Interface replacements in a nanobody designed against a Paenibacillaceae carrier domain-containing protein

Target, a carrier domain-containing protein from Paenibacillaceae (possibly a single domain of it): METIQTEQQIQSFLKDRICELLERPGLSEELTIDTQLSEVGMDSVMLVNLMVHIEQHYQIFYEDDELLAENFATIQIITDKIQEKLGLGD

Starting nanobody (VHH): QVQLQESGGGLVQPGGSLRLSCAASGTTSRVFLLGWYRQAPGKERELVASIIFVPVPLYAESVEGRFTISRDNVKNTLYLQMNSLKPEDTAMYYCRDYLSASWGQGTQVTVSS

Here is the predicted structure of the unmutated complex.
Amino acid sequence: METIQTEQQIQSFLKDRICELLERPGLSEELTIDTQLSEVGMDSVMLVNLMVHIEQHYQIFYEDDELLAENFATIQIITDKIQEKLGLGD
Amino acid sequence: QVQLQESGGGLVQPGGSLRLSCAASGTTSRVFLLGWYRQAPGKERELVASIIFVPVPLYAESVEGRFTISRDNVKNTLYLQMNSLKPEDTAMYYCRDYLSASWGQGTQVTVSS
Repeated sequence: METIQTEQQIQSFLKDRICELLERPGLSEELTIDTQLSEVGMDSVMLVNLMVHIEQHYQIFYEDDELLAENFATIQIITDKIQEKLGLGD
Repeated sequence: QVQLQESGGGLVQPGGSLRLSCAASGTTSRVFLLGWYRQAPGKERELVASIIFVPVPLYAESVEGRFTISRDNVKNTLYLQMNSLKPEDTAMYYCRDYLSASWGQGTQVTVSS
């Protein structure tokens, strides 16, 4: 099993998926971990798509109360939740 | 109000096939975003397959190559074709609508000789 658990690896995975969803490959250089994803064009359908990619890649499960848009507002927020689910939160 | 109804579960021998269906309905004509999850006794629910938008459906690694997810947008029905079934596929299978955070009641799949 490949271990993809560092904070930087998670953030890189998220940036790649976000740029793919938005079809804006140059955006990755402009994204920060604090960028509001709704302001760069992420809608609710794209956020669900991202969540399912996270579930598949990290083999984790999002509960219904975790599907709120506030939980996907920034890369940092998403990263923190992934680390929590993987038991990596320090 | 969104309603999801799964069907097509049952008892099959190893190597067998089943086709699951999830019919989605509600008071609006909006598009439903649907996926399949499963839960074996004593385990957490896990993603089995999801088809939200193109280009490619996503599958759990354990079912890839054996299961095929598909959707009828006219009927708002999600399907899961399960081939080459194994005892470890035994679980309650659930349909989920992501946008409404709704689940069906589940359909049992049991793979046993």

All structures and binding outcomes here are computational predictions, not measurements. Numbering is sequential along each chain and follows no antibody scheme.

The site combines a helical surface of the target, with nonpolar V45, V48, M51 and V52 beside polar N49, H53 and Q56, and an acidic region where E55, E63 and D64 lie near F61. In the starting design, binder L33, I52, F53, L58 and Y98 cover the helical surface, while binder R96 pairs with target E55 and D64. The binder's framework residues Y37, E44, R45 and W103 gather around target F61. Below, residues belong to the binder unless marked as the target's. Each variant is made from, and compared with, the best design so far, and its replacements are kept only where stated.

(1) L33I+F53S leaves predicted affinity about the same. In CDR1, isoleucine keeps the contact of L33 with target V45 but loses target V48. In CDR2, serine gives up the ring's packing against target V45 and only grazes target N49 and H53. A new hydrogen bond from the I52 backbone to target N49 may offset these losses. The starting design is retained.

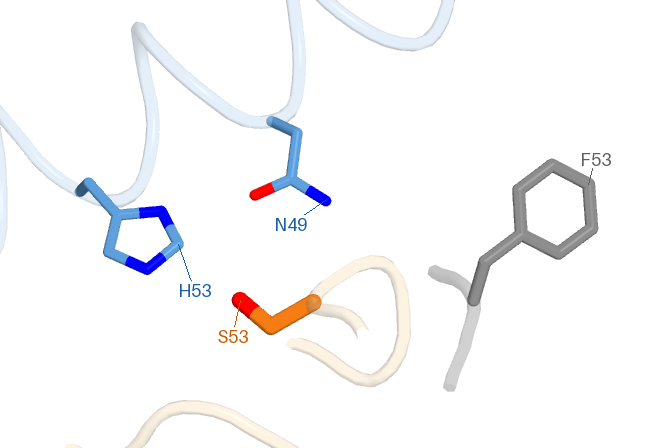
F53S near target N49 and H53, with the old binder superposed on the new pose (old side chain gray, new orange, target residues blue). Each close-up shows one of several predicted models, with close polar atoms joined by dashes; a bond that most other predictions lack is treated as absent in the text.

(2) R96N+A101K is expected to reduce affinity sharply. In CDR3, R96 forms salt bridges with target E55 and D64 and a hydrogen bond to the backbone of target Y62, while A101 rests against target D64. The variant cannot be placed reliably. Asparagine probably lacks the reach and charge to sustain this network, although the lysine may also contribute.

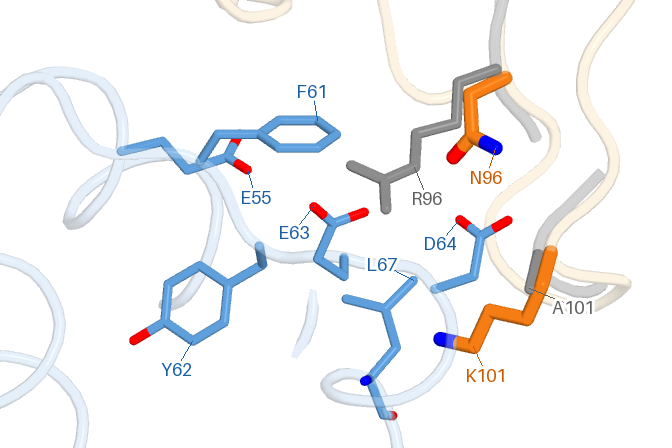
R96N+A101K overlaid on the earlier pose, near target E55, Y62 and D64.

(3) With I52F+L58N, the modelled interaction gets much weaker. Both positions are in CDR2, where I52 meets target N49 and L58 lies against target V52 and H53. No dependable binding geometry emerges. The ring may crowd the helix, or the polar asparagine may cover the target valine poorly.

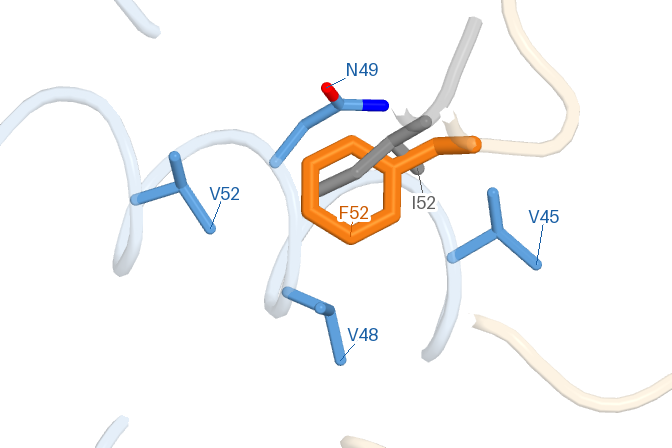
I52F beside target V45, V48, N49 and V52.

(4) L33I+P57T brings a large drop in predicted affinity. L33 contacts target V45 and V48, whereas P57 in CDR2 has no lasting contact, and the variant's placement is uncertain. Since L33I is tolerated in variant 1, the threonine or the combination may disturb the loop, but the contacts offer no explanation.

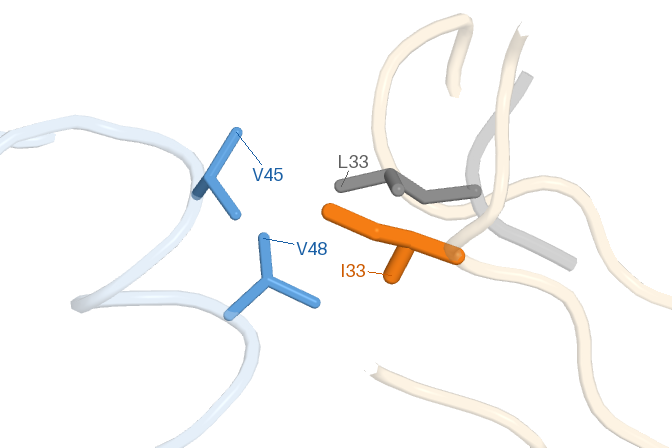
L33I beside target V45 and V48.

(5) L58Y+Y98F greatly weakens the modelled interaction. L58 sits against target V52 and H53, and Y98 in CDR3 covers target V48, M51 and V52. The new contacts cannot be assigned with confidence, so extra bulk at 58 and the missing hydroxyl at 98 are both possible causes.

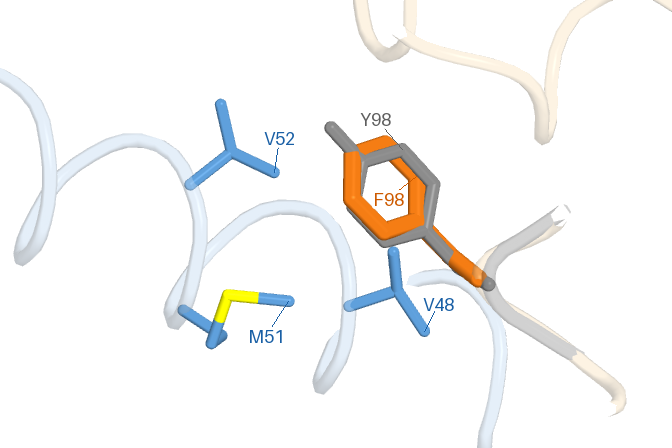
Y98F overlaid on the earlier pose, near target V48, M51 and V52.

(6) For L58V+R96S, expected affinity falls steeply. Valine shortens the side chain facing target V52 and H53, and serine removes the charge that pairs with target E55 and D64. Either loss could explain why no convincing complex is predicted.

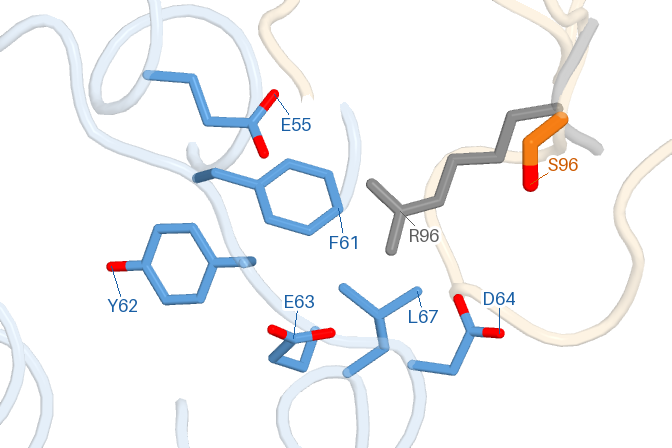
R96S overlaid on the earlier pose, near target E55, Y62 and D64.

(7) V54P+P57N is expected to enhance affinity, and this variant becomes the best design so far. Neither CDR2 position holds a steady contact with the target before or after, so direct contacts do not account for the gain. Proline restricts the backbone, and moving it may favor a loop shape that suits the helix.

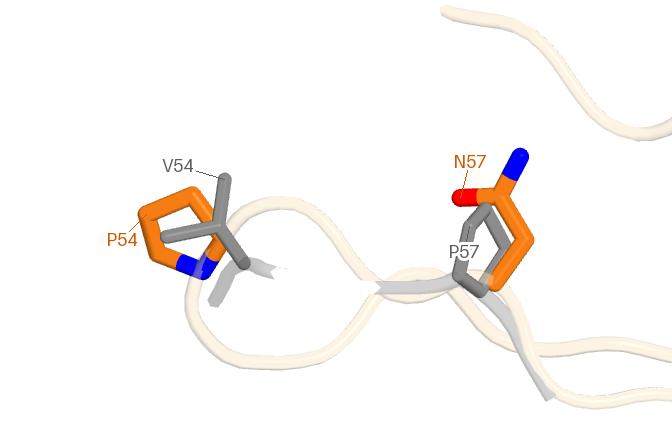
V54P+P57N, with no target residue near enough to draw.

(8) L33N+Y98R makes the modelled interaction far weaker. The original side chains together cover target V45, V48, M51 and V52, and the variant finds no well-defined position. An amide and a charged group are probably poor partners for this hydrophobic patch, because burying them sacrifices favorable interactions with water.

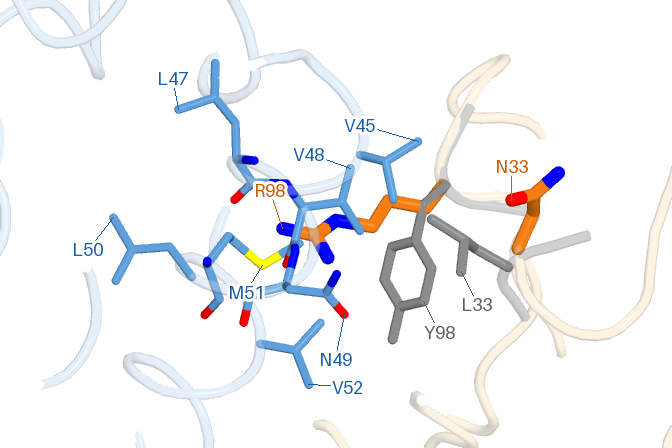
L33N+Y98R overlaid on the earlier pose, near target V45, V48, M51 and V52.

(9) Y59P+L99Y is expected to reduce affinity substantially. Y59 in CDR2 only brushes target Q56, as L99 in CDR3 does target V48. These light contacts hardly explain why the variant lacks a reliable pose. Proline, which has no backbone NH, may distort the strand next to L58.

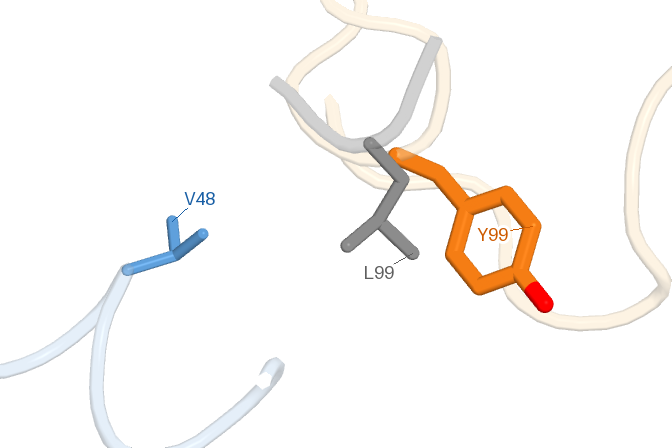
L99Y overlaid on the earlier pose, near target V48.

(10) With L58Q+Y59F, predicted affinity is much lower. Glutamine puts a polar group where leucine meets target V52 and H53, and phenylalanine removes the hydroxyl from a residue bordering target Q56. The resulting complex is too uncertain to inspect. Poorer nonpolar packing at 58 is plausible, though not isolated here.

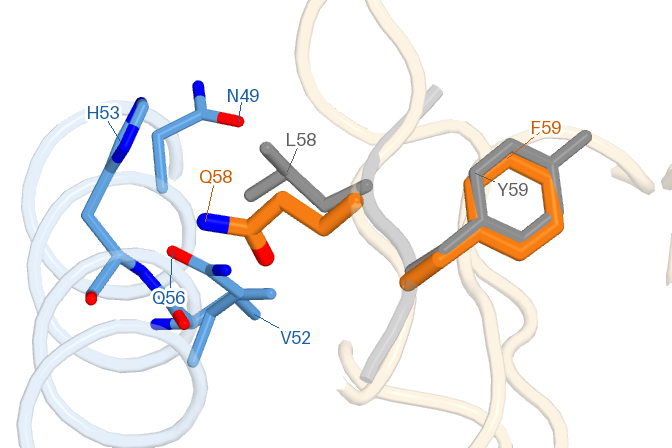
L58Q+Y59F overlaid on the earlier pose, near target V52, H53 and Q56.

(11) L33I+L58K markedly weakens the computed interaction. The two leucines contact target V45 and V48, and target V52 and H53, respectively, and no trustworthy arrangement is found without them. Lysine may be costly to bury against the helix, although a contribution from L33I cannot be excluded.

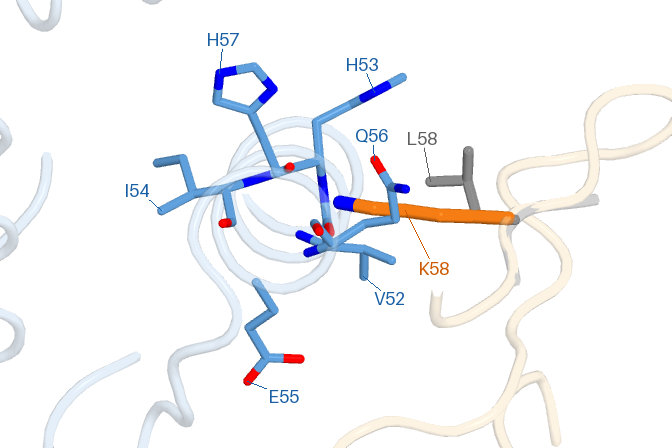
L58K overlaid on the earlier pose, near target V52, H53 and Q56.

(12) L58W+A101Y is expected to cause a large loss of affinity. Bulky rings replace the leucine on target V52 and H53 and the alanine on target D64, and the binding mode becomes unclear. One or both rings may exceed the available space.

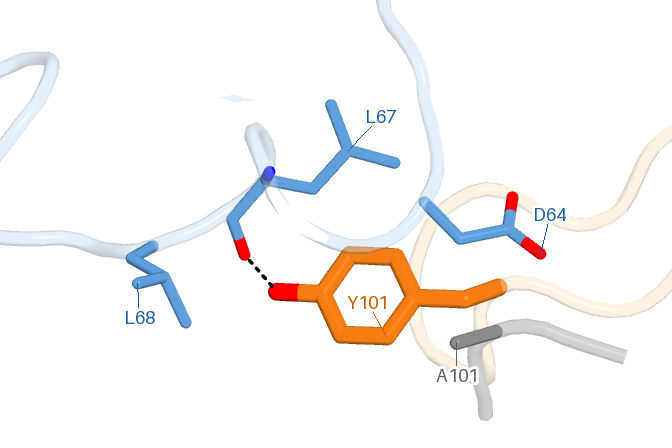
A101Y beside target D64, L67 and L68.

(13) After I52R+Y59F, the modelled interaction is far weaker. In the best design so far, I52 lies against target N49, V52 and H53, while Y59 skims target Q56. The variant has no credible placement. A long, charged arginine may fit poorly at 52, but Y59F is shared with variant 10 and could matter too.

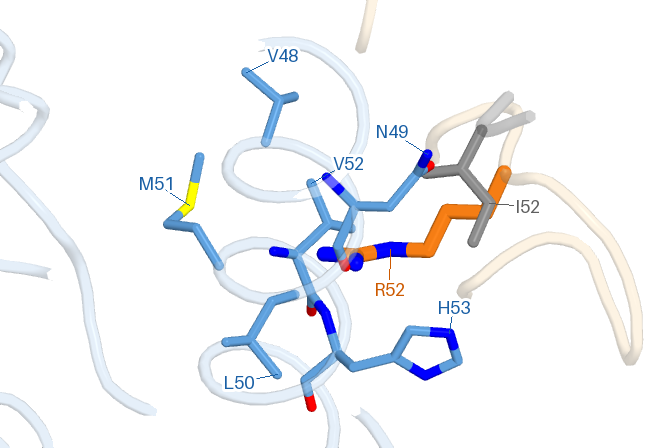
I52R overlaid on the earlier pose, near target N49, V52 and H53.

(14) I52V+V56E strengthens the modelled interaction, and both replacements are carried forward. The smaller valine at 52 keeps target N49 and V52 but releases target H53. Position 56 in CDR2, previously without a stable contact, now lightly touches that histidine. Glutamate can accept a hydrogen bond from histidine and may suit this polar edge, though the two effects cannot be separated.

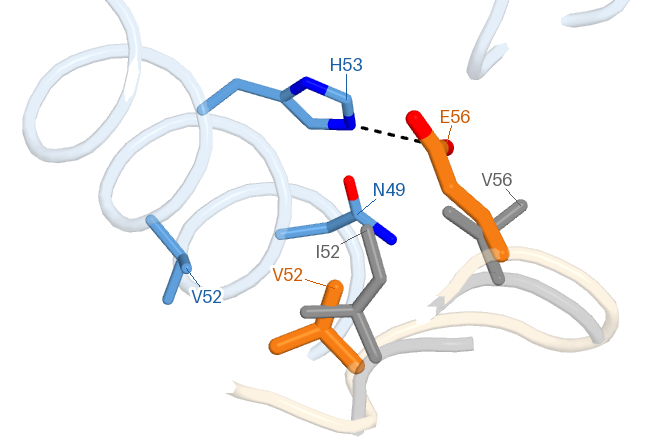
I52V+V56E beside target N49, V52 and H53.

(15) L33M+Y98S is expected to reduce affinity. Position 33 shifts from target V45 and V48 to target V48 and N49, and serine scarcely reaches the patch that Y98 covers. L99 gains packing against target V48, but R96 loses its salt bridge to target E55 and its hydrogen bond to target Y62. The ring at 98 may therefore both cover the patch and help position R96.

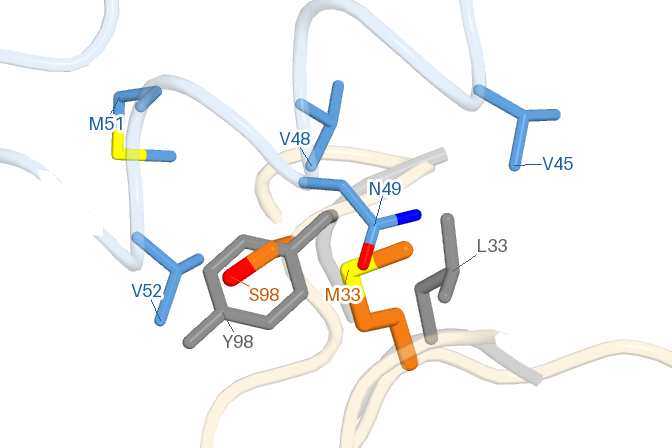
L33M+Y98S beside target V45, V48, N49, M51 and V52.

(16) Y59M+R96Q lowers predicted affinity severely. Y59 by now makes a backbone hydrogen bond to target Q56, and R96 still links target E55, Y62 and D64. The variant's contacts remain unresolved. Glutamine can form hydrogen bonds but not salt bridges, which probably accounts for part of the loss.

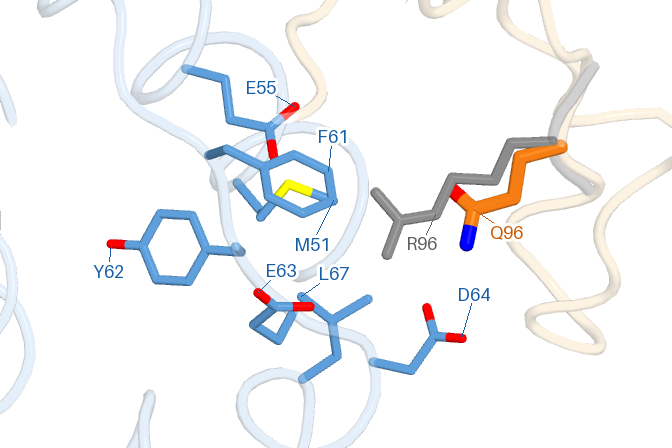
R96Q overlaid on the earlier pose, near target E55, Y62 and D64.

(17) With E56N+Y59Q, the modelled interaction gets weaker. Asparagine grazes target N49 as well as H53, while position 59 loses its backbone hydrogen bond to target Q56. Framework contacts of E44 with target F61 and of L47 with target E55 also disappear, suggesting a shift in how the nanobody sits.

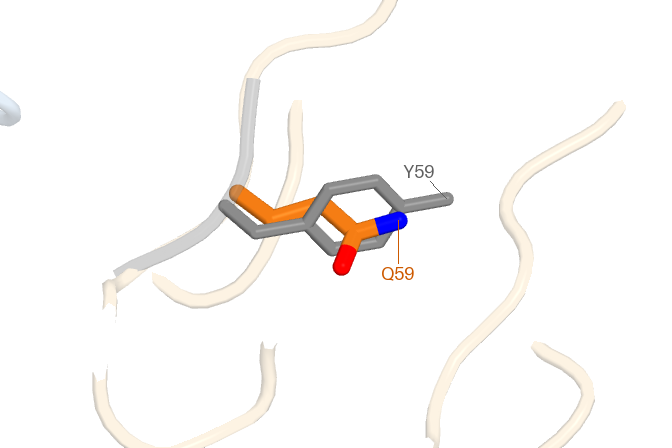
Y59Q, with no target residue near enough to draw.

(18) R30D+A101L is expected to enhance affinity, and both replacements are kept. Alanine at this stage hardly reaches target D64, whereas leucine lies against both target D64 and L67, plausibly extending the hydrophobic contact. Position 30 in CDR1 has no persistent contact in either form, so its share of the gain is unknown.

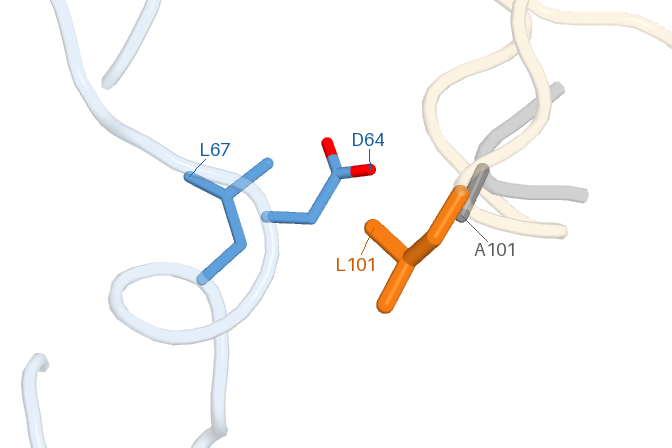
A101L beside target D64 and L67.

(19) R96T+L101V reduces expected affinity. Threonine retains none of the arginine's bonds to target E55, Y62 and D64. Valine keeps target D64 but loses target L67, and W103 no longer packs against target D64. Both new side chains appear too short to span this region.

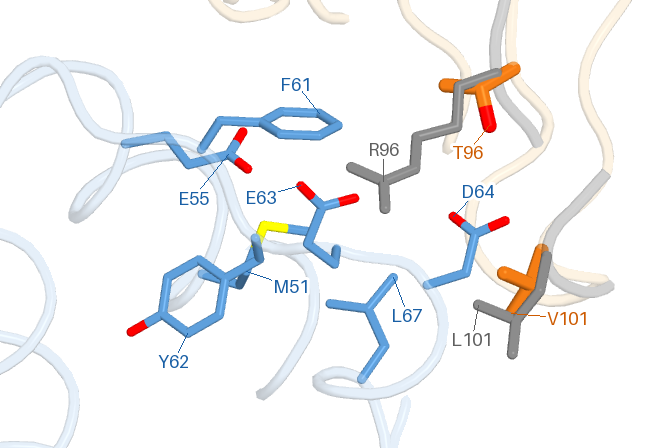
R96T+L101V beside target E55, Y62, D64 and L67.

The best design overall is variant 18, which carries R30D+I52V+V54P+V56E+P57N+A101L. Its interface is predicted with confidence, and its modelled interaction is much stronger than that of the starting design.

Final sequence: QVQLQESGGGLVQPGGSLRLSCAASGTTSDVFLLGWYRQAPGKERELVASIVFPPENLYAESVEGRFTISRDNVKNTLYLQMNSLKPEDTAMYYCRDYLSLSWGQGTQVTVSS

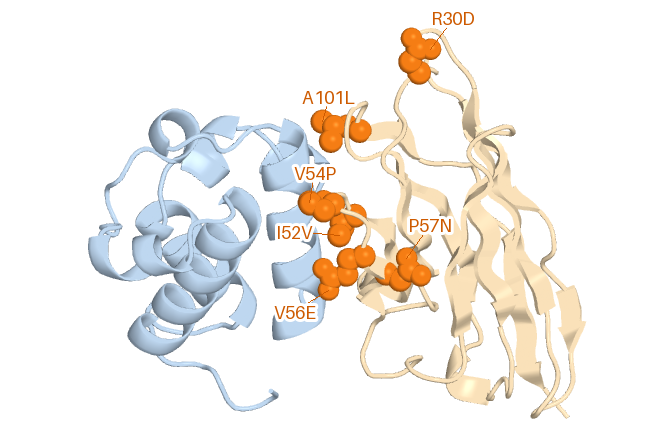
The whole final complex, with the target pale blue, the binder pale orange and side chains that differ from the start as orange spheres.

On the helical surface, the predictions favor nonpolar side chains of closely matched size: L33 on target V45 and V48, the Y98 ring across target V48, M51 and V52, a compact aliphatic residue at 52, and L58 against target V52, H53 and Q56. Every variant that alters L58 has much lower predicted affinity, although each carries a second replacement. Hydrogen bonds line this patch in the final model, from E56 to target H53 and from the backbones of F53 and Y59 to target N49 and Q56, respectively.

In the acidic region, the predictions favor arginine at 96, bridging target E55 and D64, and leucine at 101, reaching target L67. The unvaried framework aromatics Y37 and W103 flank target F61 and hydrogen-bond to target E55 and D64, respectively. Away from direct contact, P54 with N57 is favored as a pair. With the caution that all replacements are tested in pairs, the predictions argue against shorter, neutral residues at 96, small or charged residues at 98, bulky residues at 52, and replacing L58 or Y59.